# Side-chain chemistry of a minibinder against a SnoaL-like protein

A site that mixes aliphatic side chains with charged groups and exposed backbone poses a chemical problem: a binder must cover the nonpolar surface without stripping water from polar groups that it cannot pair. The SnoaL-like domain-containing protein from Actinomycetes presented such a site, formed by several strands, their loops and an adjacent helix. All structures here were modelled, and each verdict on binding came from computation rather than measurement.

Target sequence: MRTPHGTDPKRFIAGFFTSFTADILGSDEDPARIVDRYHTPDIVQIADGNRIDRDKLIAHTRPVRKNRPVSRVEVHEALASGDDIAARYTLHVRQRGKELAIEVHFFGRFTPDGRMRRAHMLTRTLPAAAADDERSHPALPGDHDPGL

Starting minibinder, 71 residues: SLEDLTPDQKTLREYIQEAVEIVEKHLAKHPDEEEAQEALKEFKKALEDGEYESVNAYRLAYWMIYMGDDQ

Co-folded model of the target and the binder:
């Protein structure tokens, strides 16, 4: 089974979310163009029963740009089958001395060009582990919805 | 009882309490926003029931981290 760009599914998932957040924070580019770069026009995500479509993904970029939280994605496992990728990862988000760690169980369907078309996610808040050196990468709230 | 909470549960409870304040401040300006109304309902119920770890993690992070920093 191949990922949409032929890489290991862990690297694909980590890169997807990291690049999406980097694009949101790294420029004044139209958020709709950024969302469309990473998602199909008919994107639907279901996160803990909450539906997130293209309009919500676009709207989410505003508070991310305004408040610029520090976050990183740590992918624990990922498996691919056809167009589907299953992953378990932790999103670490920090702002103003508050820190959350969110474990995500992710099932997504991607197009051959690497855009997300569907996702289902279950999330659980974990105790955040303090990292003295803060070696996190800037990462997303994006699609897996800690940012929405 | 509150004395039986782990340190991580106490921290999560405090975060949910702060999220309630953030949502209430937002609803004062946008009283008809359904997503905020639903968030407030969930957060208050979690505090009443002592079920802090069952709170939707995306919703908590959204309000506490991403929406609450206009001070």
């Amino acid at each position: 089974m191949r990922t949409p760009h032929g890489t290991d599914p862990k690297r694909f998932i980590a890169g997807f979310f990291t690049s999406f957040t980097a694009d949101i924070l790294g420029s004044d580019e139209d958020p709709a163009r950024i969302v469309d770069r990473y998602h199909t026009p008919d994107i639907v995500q279901i996160a803990d029963g909450n539906r997130i479509d293209r309009d919500k993904l676009i709207a989410h970029t505003r508070p991310v740009r305004k408040n610029r939280p520090v976050s990183r994605v740590e992918v624990h496992e990922a498996l691919a089958s056809g167009d589907d990728i299953a992953a378990r990862y932790t999103l670490h988000v920090r702002q103003r001395g508050k820190e959350l760690a969110i474990e995500v169980h992710f099932f997504g369907r991607f197009t051959p060009d690497g855009r997300m078309r569907r996702a289902h996610m279950l999330t659980r808040t974990l105790p955040a582990a303090a990292a003295d050196d803060e070696r996190s990468h800037p990462a997303l709230p994006g699609d897996h919805d800690p940012g929405l | 009882s509150l004395e039986d909470l782990t340190p991580d549960q106490k921290t999560l409870r405090e975060y949910i309490q702060e999220a309630v304040e953030i949502v209430e401040k937002h609803l004062a300006k946008h009283p008809d926003e359904e997503e905020a109304q639903e968030a407030l309902k969930e957060f208050k119920k979690a505090l009443e029931d002592g079920e802090y770890e069952s709170v939707n993690a995306y919703r908590l992070a959204y309000w506490m981290i991403y929406m609450g920093d206009d001070q």

Each mutant was made from the best design so far and compared with it, and only mutations that ranked better were carried forward.

## Helix 3 and the target's strands

R59A, in the binder's third helix, was predicted to be neutral. The arginine had only grazed target N50, and alanine made no lasting contact, so the truncation apparently removed little of value.

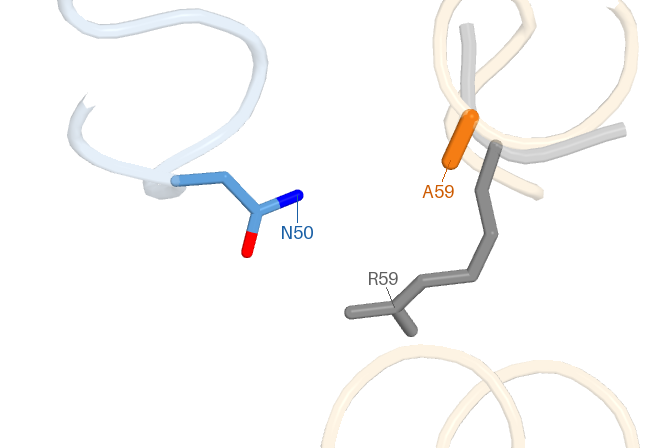
R59A is shown near target N50, with the old side chain in gray, the new one in orange and target residues in blue. Only one of the repeated predictions is pictured each time, with dashes for its possible hydrogen bonds; the text counts only contacts that most of the models share.

The neighbouring mutation Y58H also left the ranking about the same. Tyrosine had lain against target I102, V104, M121, T123, H144 and D145, whereas the smaller histidine only brushed D48, I52 and T123. A new backbone hydrogen bond from binder M67 to target N67 may have offset the lost packing.

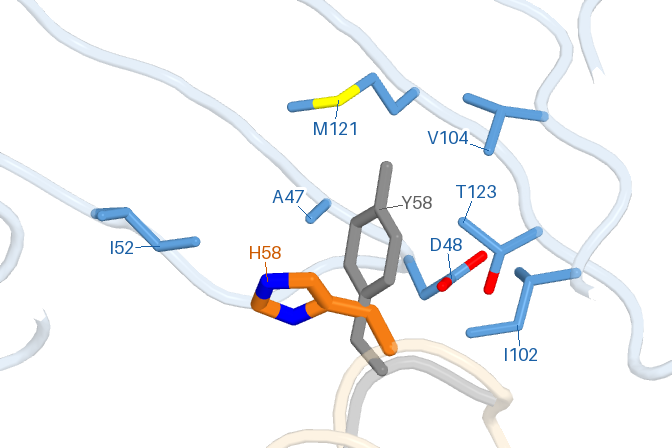
Y58H is shown among target D48, I52, I102, V104, M121 and T123.

Predicted binding was stronger with I65F, which became the best design so far. Isoleucine in helix 3 had touched target V93 and K98; phenylalanine kept both and reached R94, Q95, E99 and L100. The broad ring probably covered these strands more fully, outweighing the loss of a salt bridge between binder D70 and target K66.

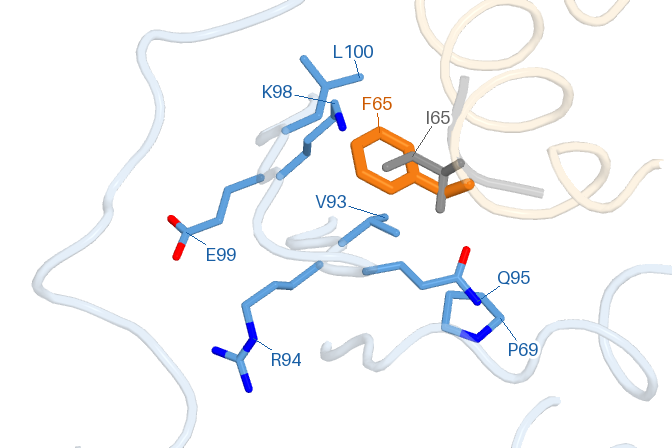
I65F is shown with target V93, R94, Q95, K98, E99 and L100.

## Helix 1 and the end of helix 3

Y15R was predicted to be deleterious. The helix 1 tyrosine had rested on target K98 and L100 while hydrogen bonding to the backbone of E99. The mutant could not be placed reliably, so the cause was uncertain, although replacing a ring with a positive charge beside K98 was a plausible one.

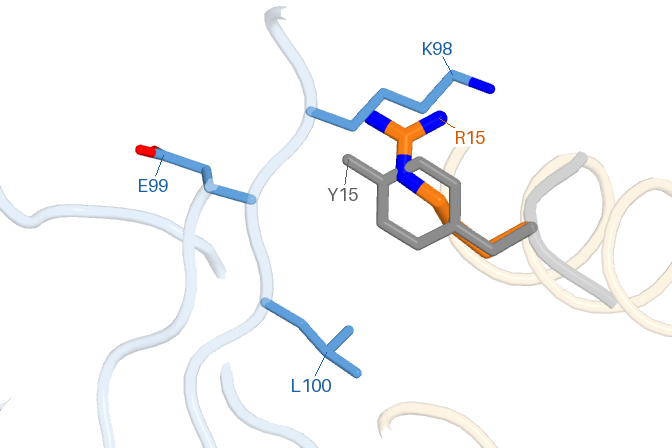
Y15R is shown beside target K98, E99 and L100.

M67R, at the end of helix 3, ranked worse. Arginine preserved the methionine's contact with target P63 and added a backbone hydrogen bond to N67, so the contacts did not explain the decline.

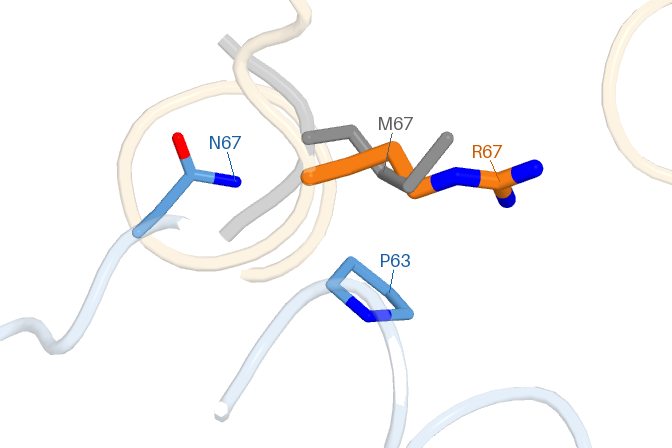
M67R is shown with target P63 and N67.

D8H, in helix 1, was predicted to be beneficial and was retained alongside I65F. Aspartate had met only target P127, while histidine lay along T125, L126 and P127 and hydrogen bonded to T125. An imidazole offers both a flat face and polar nitrogens, which seemed to suit this junction of strand and loop.

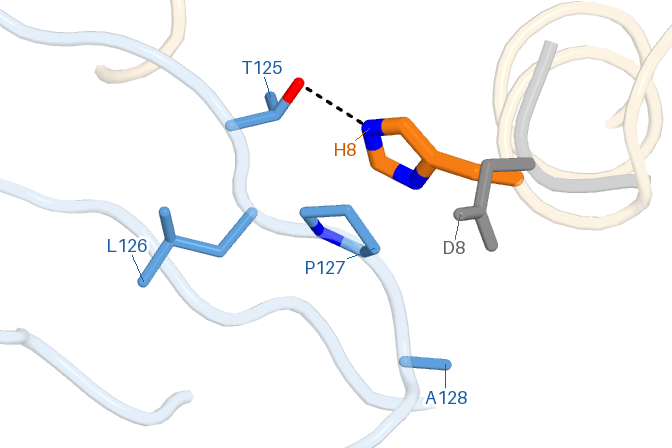
D8H is shown with target T125, L126, P127 and A128.

M64L was predicted to be harmless but no improvement. Methionine in helix 3 had skimmed target K98; leucine settled against it and made a backbone hydrogen bond to R96. Further contacts appeared from binder E18 and A57 to target K98 and T123, respectively, showing that added contacts need not raise a design's rank.

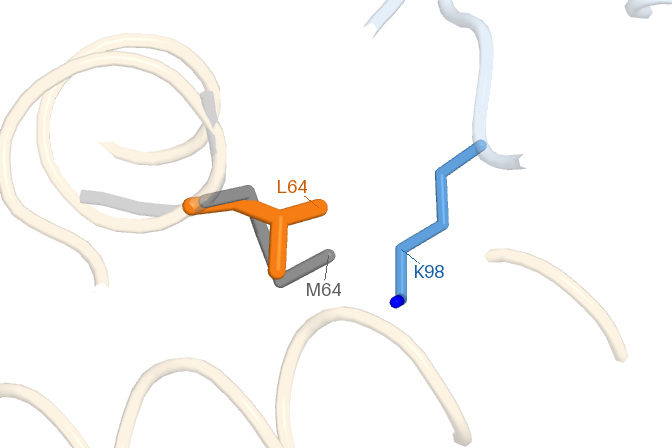
M64L is shown beside target K98.

## The start of helix 3

A57P ranked level with the best design so far. Like alanine, proline sat against target I102, T123, R124 and T125, and gains elsewhere included a hydrogen bond from binder N56 to target D48. Proline is compact and often tolerated in a helix's first turn, which may explain the result.

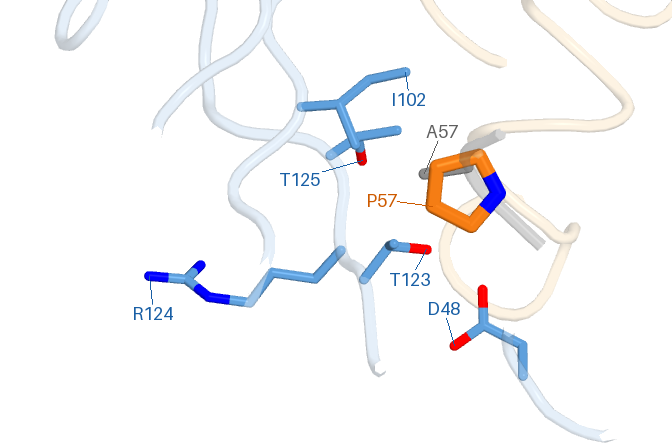
A57P is shown with target D48, I102, T123, R124 and T125.

Predicted binding was essentially unchanged by Y58K. Lysine gave up the tyrosine's hydrogen bond to target Y89 and its packing against I102, V104, D145 and L148, but kept M121 and T123 and added A47. Its methylene chain perhaps stood in for part of the ring.

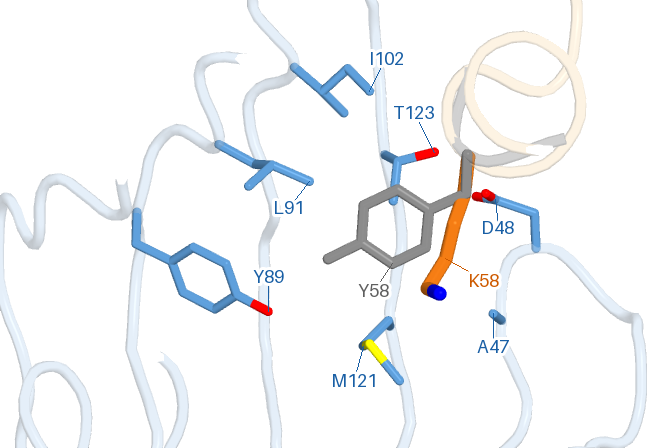
Y58K is shown among target A47, Y89, I102, M121 and T123.

A57E was predicted to be strongly deleterious. Alanine had fitted against target I102, T123, R124 and T125, but the glutamate mutant yielded no trustworthy bound arrangement. A longer, charged side chain was probably hard to accommodate and hydrate so close to the strands.

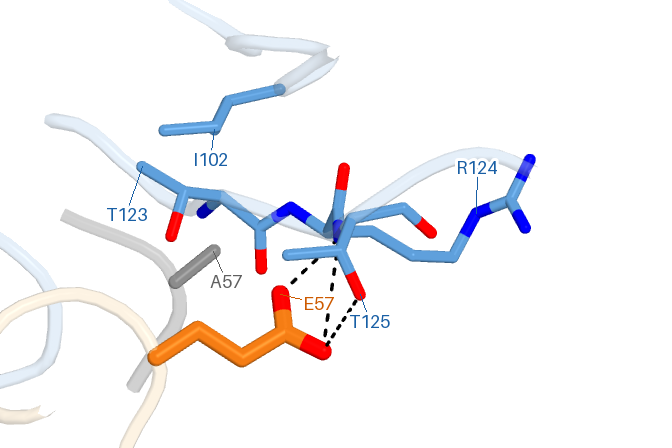
A57E is shown with target I102, T123, R124 and T125.

L60R ranked far worse as well. This helix 3 leucine had made no persistent target contact, and the mutant's placement was uncertain, leaving the contacts uninformative. Leucine may have supported the binder's own fold in a way that arginine could not.

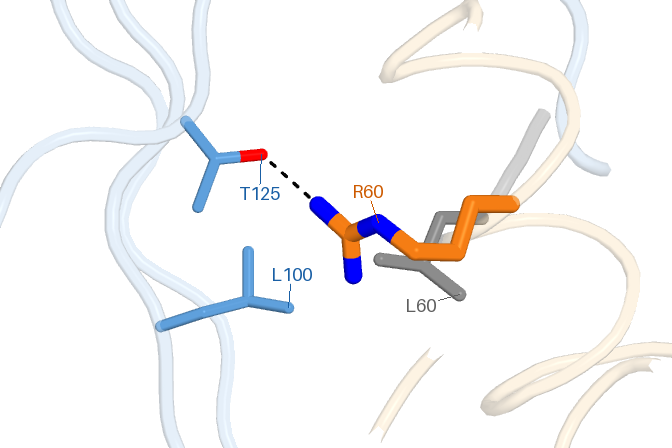
L60R is shown near target L100 and T125.

Y58F was predicted to be helpful and joined the retained mutations. Phenylalanine kept the ring against target I102, V104, M121 and T123 and also met A47 and H144, although the hydrogen bond to Y89 disappeared and binder A57 lost contact with target T123. Since histidine and lysine had merely matched tyrosine, this largely hydrophobic patch may have preferred a side chain with no polar group to bury.

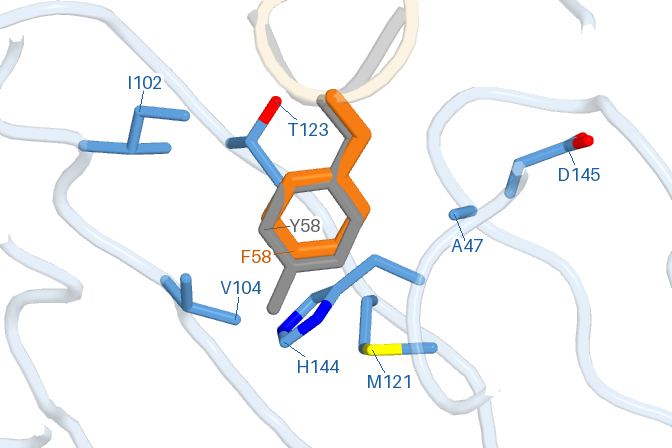
Y58F is shown among target A47, I102, V104, M121, T123 and H144.

## Helix 1 at the strand-to-loop junction

With H8L, predicted binding was weaker. Leucine still touched target L126 and P127 but lost both the packing and the hydrogen bond that histidine had made with T125. Hydrophobic bulk alone appeared insufficient here.

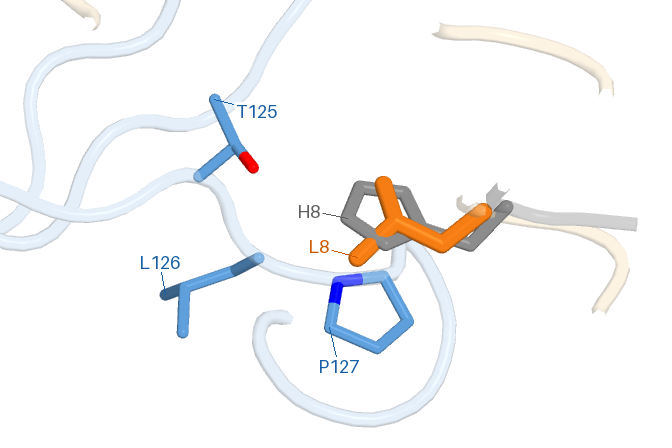
H8L is shown beside target T125, L126 and P127.

H8N was likewise predicted to be harmful. Of the histidine's partners, asparagine kept only target P127, much like the original aspartate. Together, the variants suggested that this position needed both the shape to lie along target T125 and a polar group placed to bond with it.

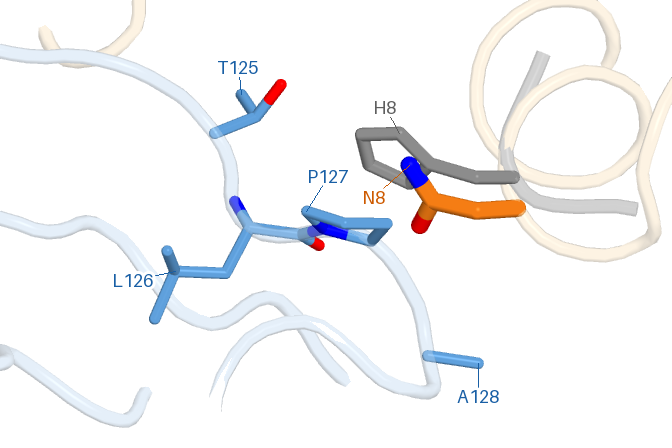
H8N is shown with target T125, L126, P127 and A128.

## Helix 3 around target I102

A57G was predicted to be neutral. Glycine traded the alanine's contact with target I102 for a backbone hydrogen bond to T123. Other shifts seemed to cancel: binder F58 exchanged target I102 for L91, for example, and binder N56 gained a hydrogen bond to the backbone of target A47 while binder H8 lost its bond to target T125.

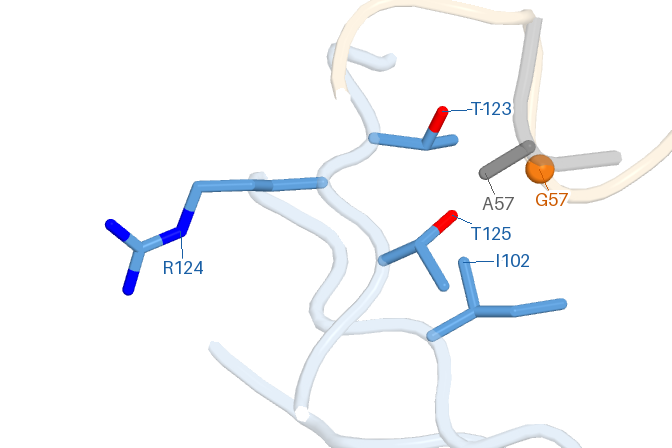
A57G is shown with target I102, T123, R124 and T125.

A61K ranked better and was carried forward. Alanine had scarcely reached target L100 and I102, whereas lysine extended across L91, V93 and I102. No salt bridge appeared, so the benefit probably came from laying its aliphatic stem on these hydrophobic residues.

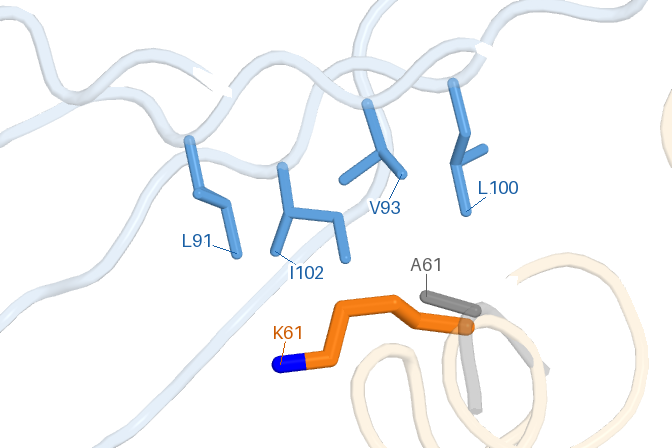
A61K is shown among target L91, V93, L100 and I102.

## The polar rim along the target's helix

E35A, in binder helix 2, was predicted to be harmless. Glutamate had hydrogen bonded to target H60, and alanine had no stable partner. Such bonds often contribute little when water competes for them, as may have happened here.

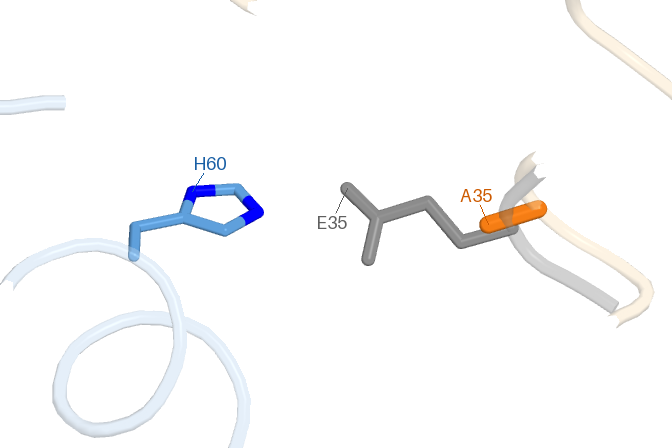
E35A is shown near target H60.

D70E, in the binder's tail, made no appreciable difference to predicted binding. Aspartate had only glanced off target K66 and N67, and the longer glutamate found no regular contact, consistent with a loosely engaged terminus.

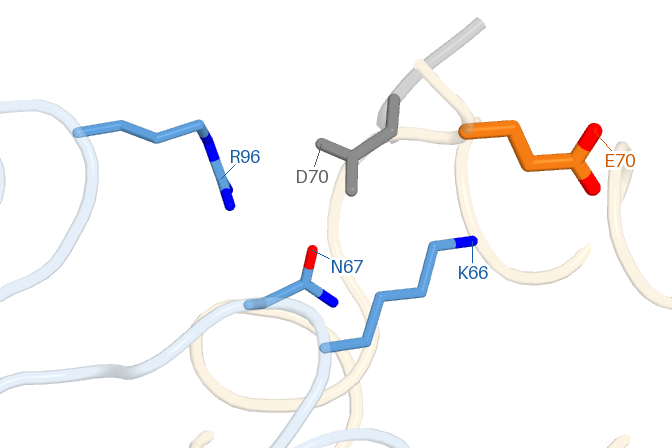
D70E is shown with target K66, N67 and R96.

## Position 57 against the strands

A57L was predicted to be deleterious. Leucine kept the alanine's contact with target I102 and added T123, R124 and T125, but binder F58 lost its contact with I102. That loss had also accompanied the neutral glycine, so crowding was the likelier cause, in keeping with the tolerance of proline and the poor showing of glutamate.

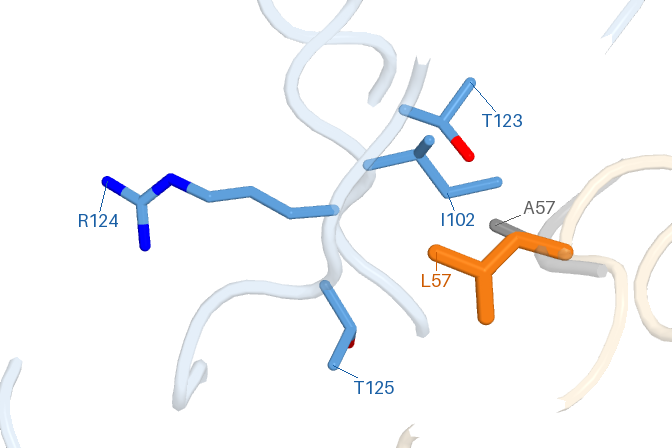
A57L is shown with target I102, T123, R124 and T125.

## The whole interface

The best design overall combined D8H/Y58F/A61K/I65F. It ranked far better than the start, and its interface was modelled with confidence.

Final sequence: SLEDLTPHQKTLREYIQEAVEIVEKHLAKHPDEEEAQEALKEFKKALEDGEYESVNAFRLKYWMFYMGDDQ

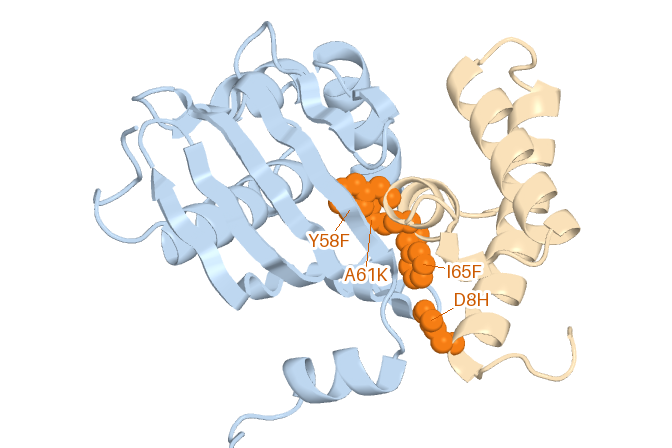
The final complex is shown with the target in pale blue, the binder in pale orange and the side chains of D8H/Y58F/A61K/I65F as orange spheres.

The predictions favored a binder whose third helix laid nonpolar surface across the target's strands: phenylalanine at 58 against target I102, V104 and M121, the long stem of lysine at 61 over L91 and V93, and phenylalanine at 65 spanning V93 to L100. In helix 1 they favored rings that could also hydrogen bond, with histidine at 8 engaging target T125 and tyrosine at 15 the backbone of target E99. Binder position 57 was best kept compact and position 60 left as leucine, while 35, 59, 64 and 70 tolerated the substitutions tried.

The changes to avoid, by these predictions, were leucine or glutamate at binder position 57, arginine at 15, 60 or 67, and side chains at 8 that failed to engage target T125.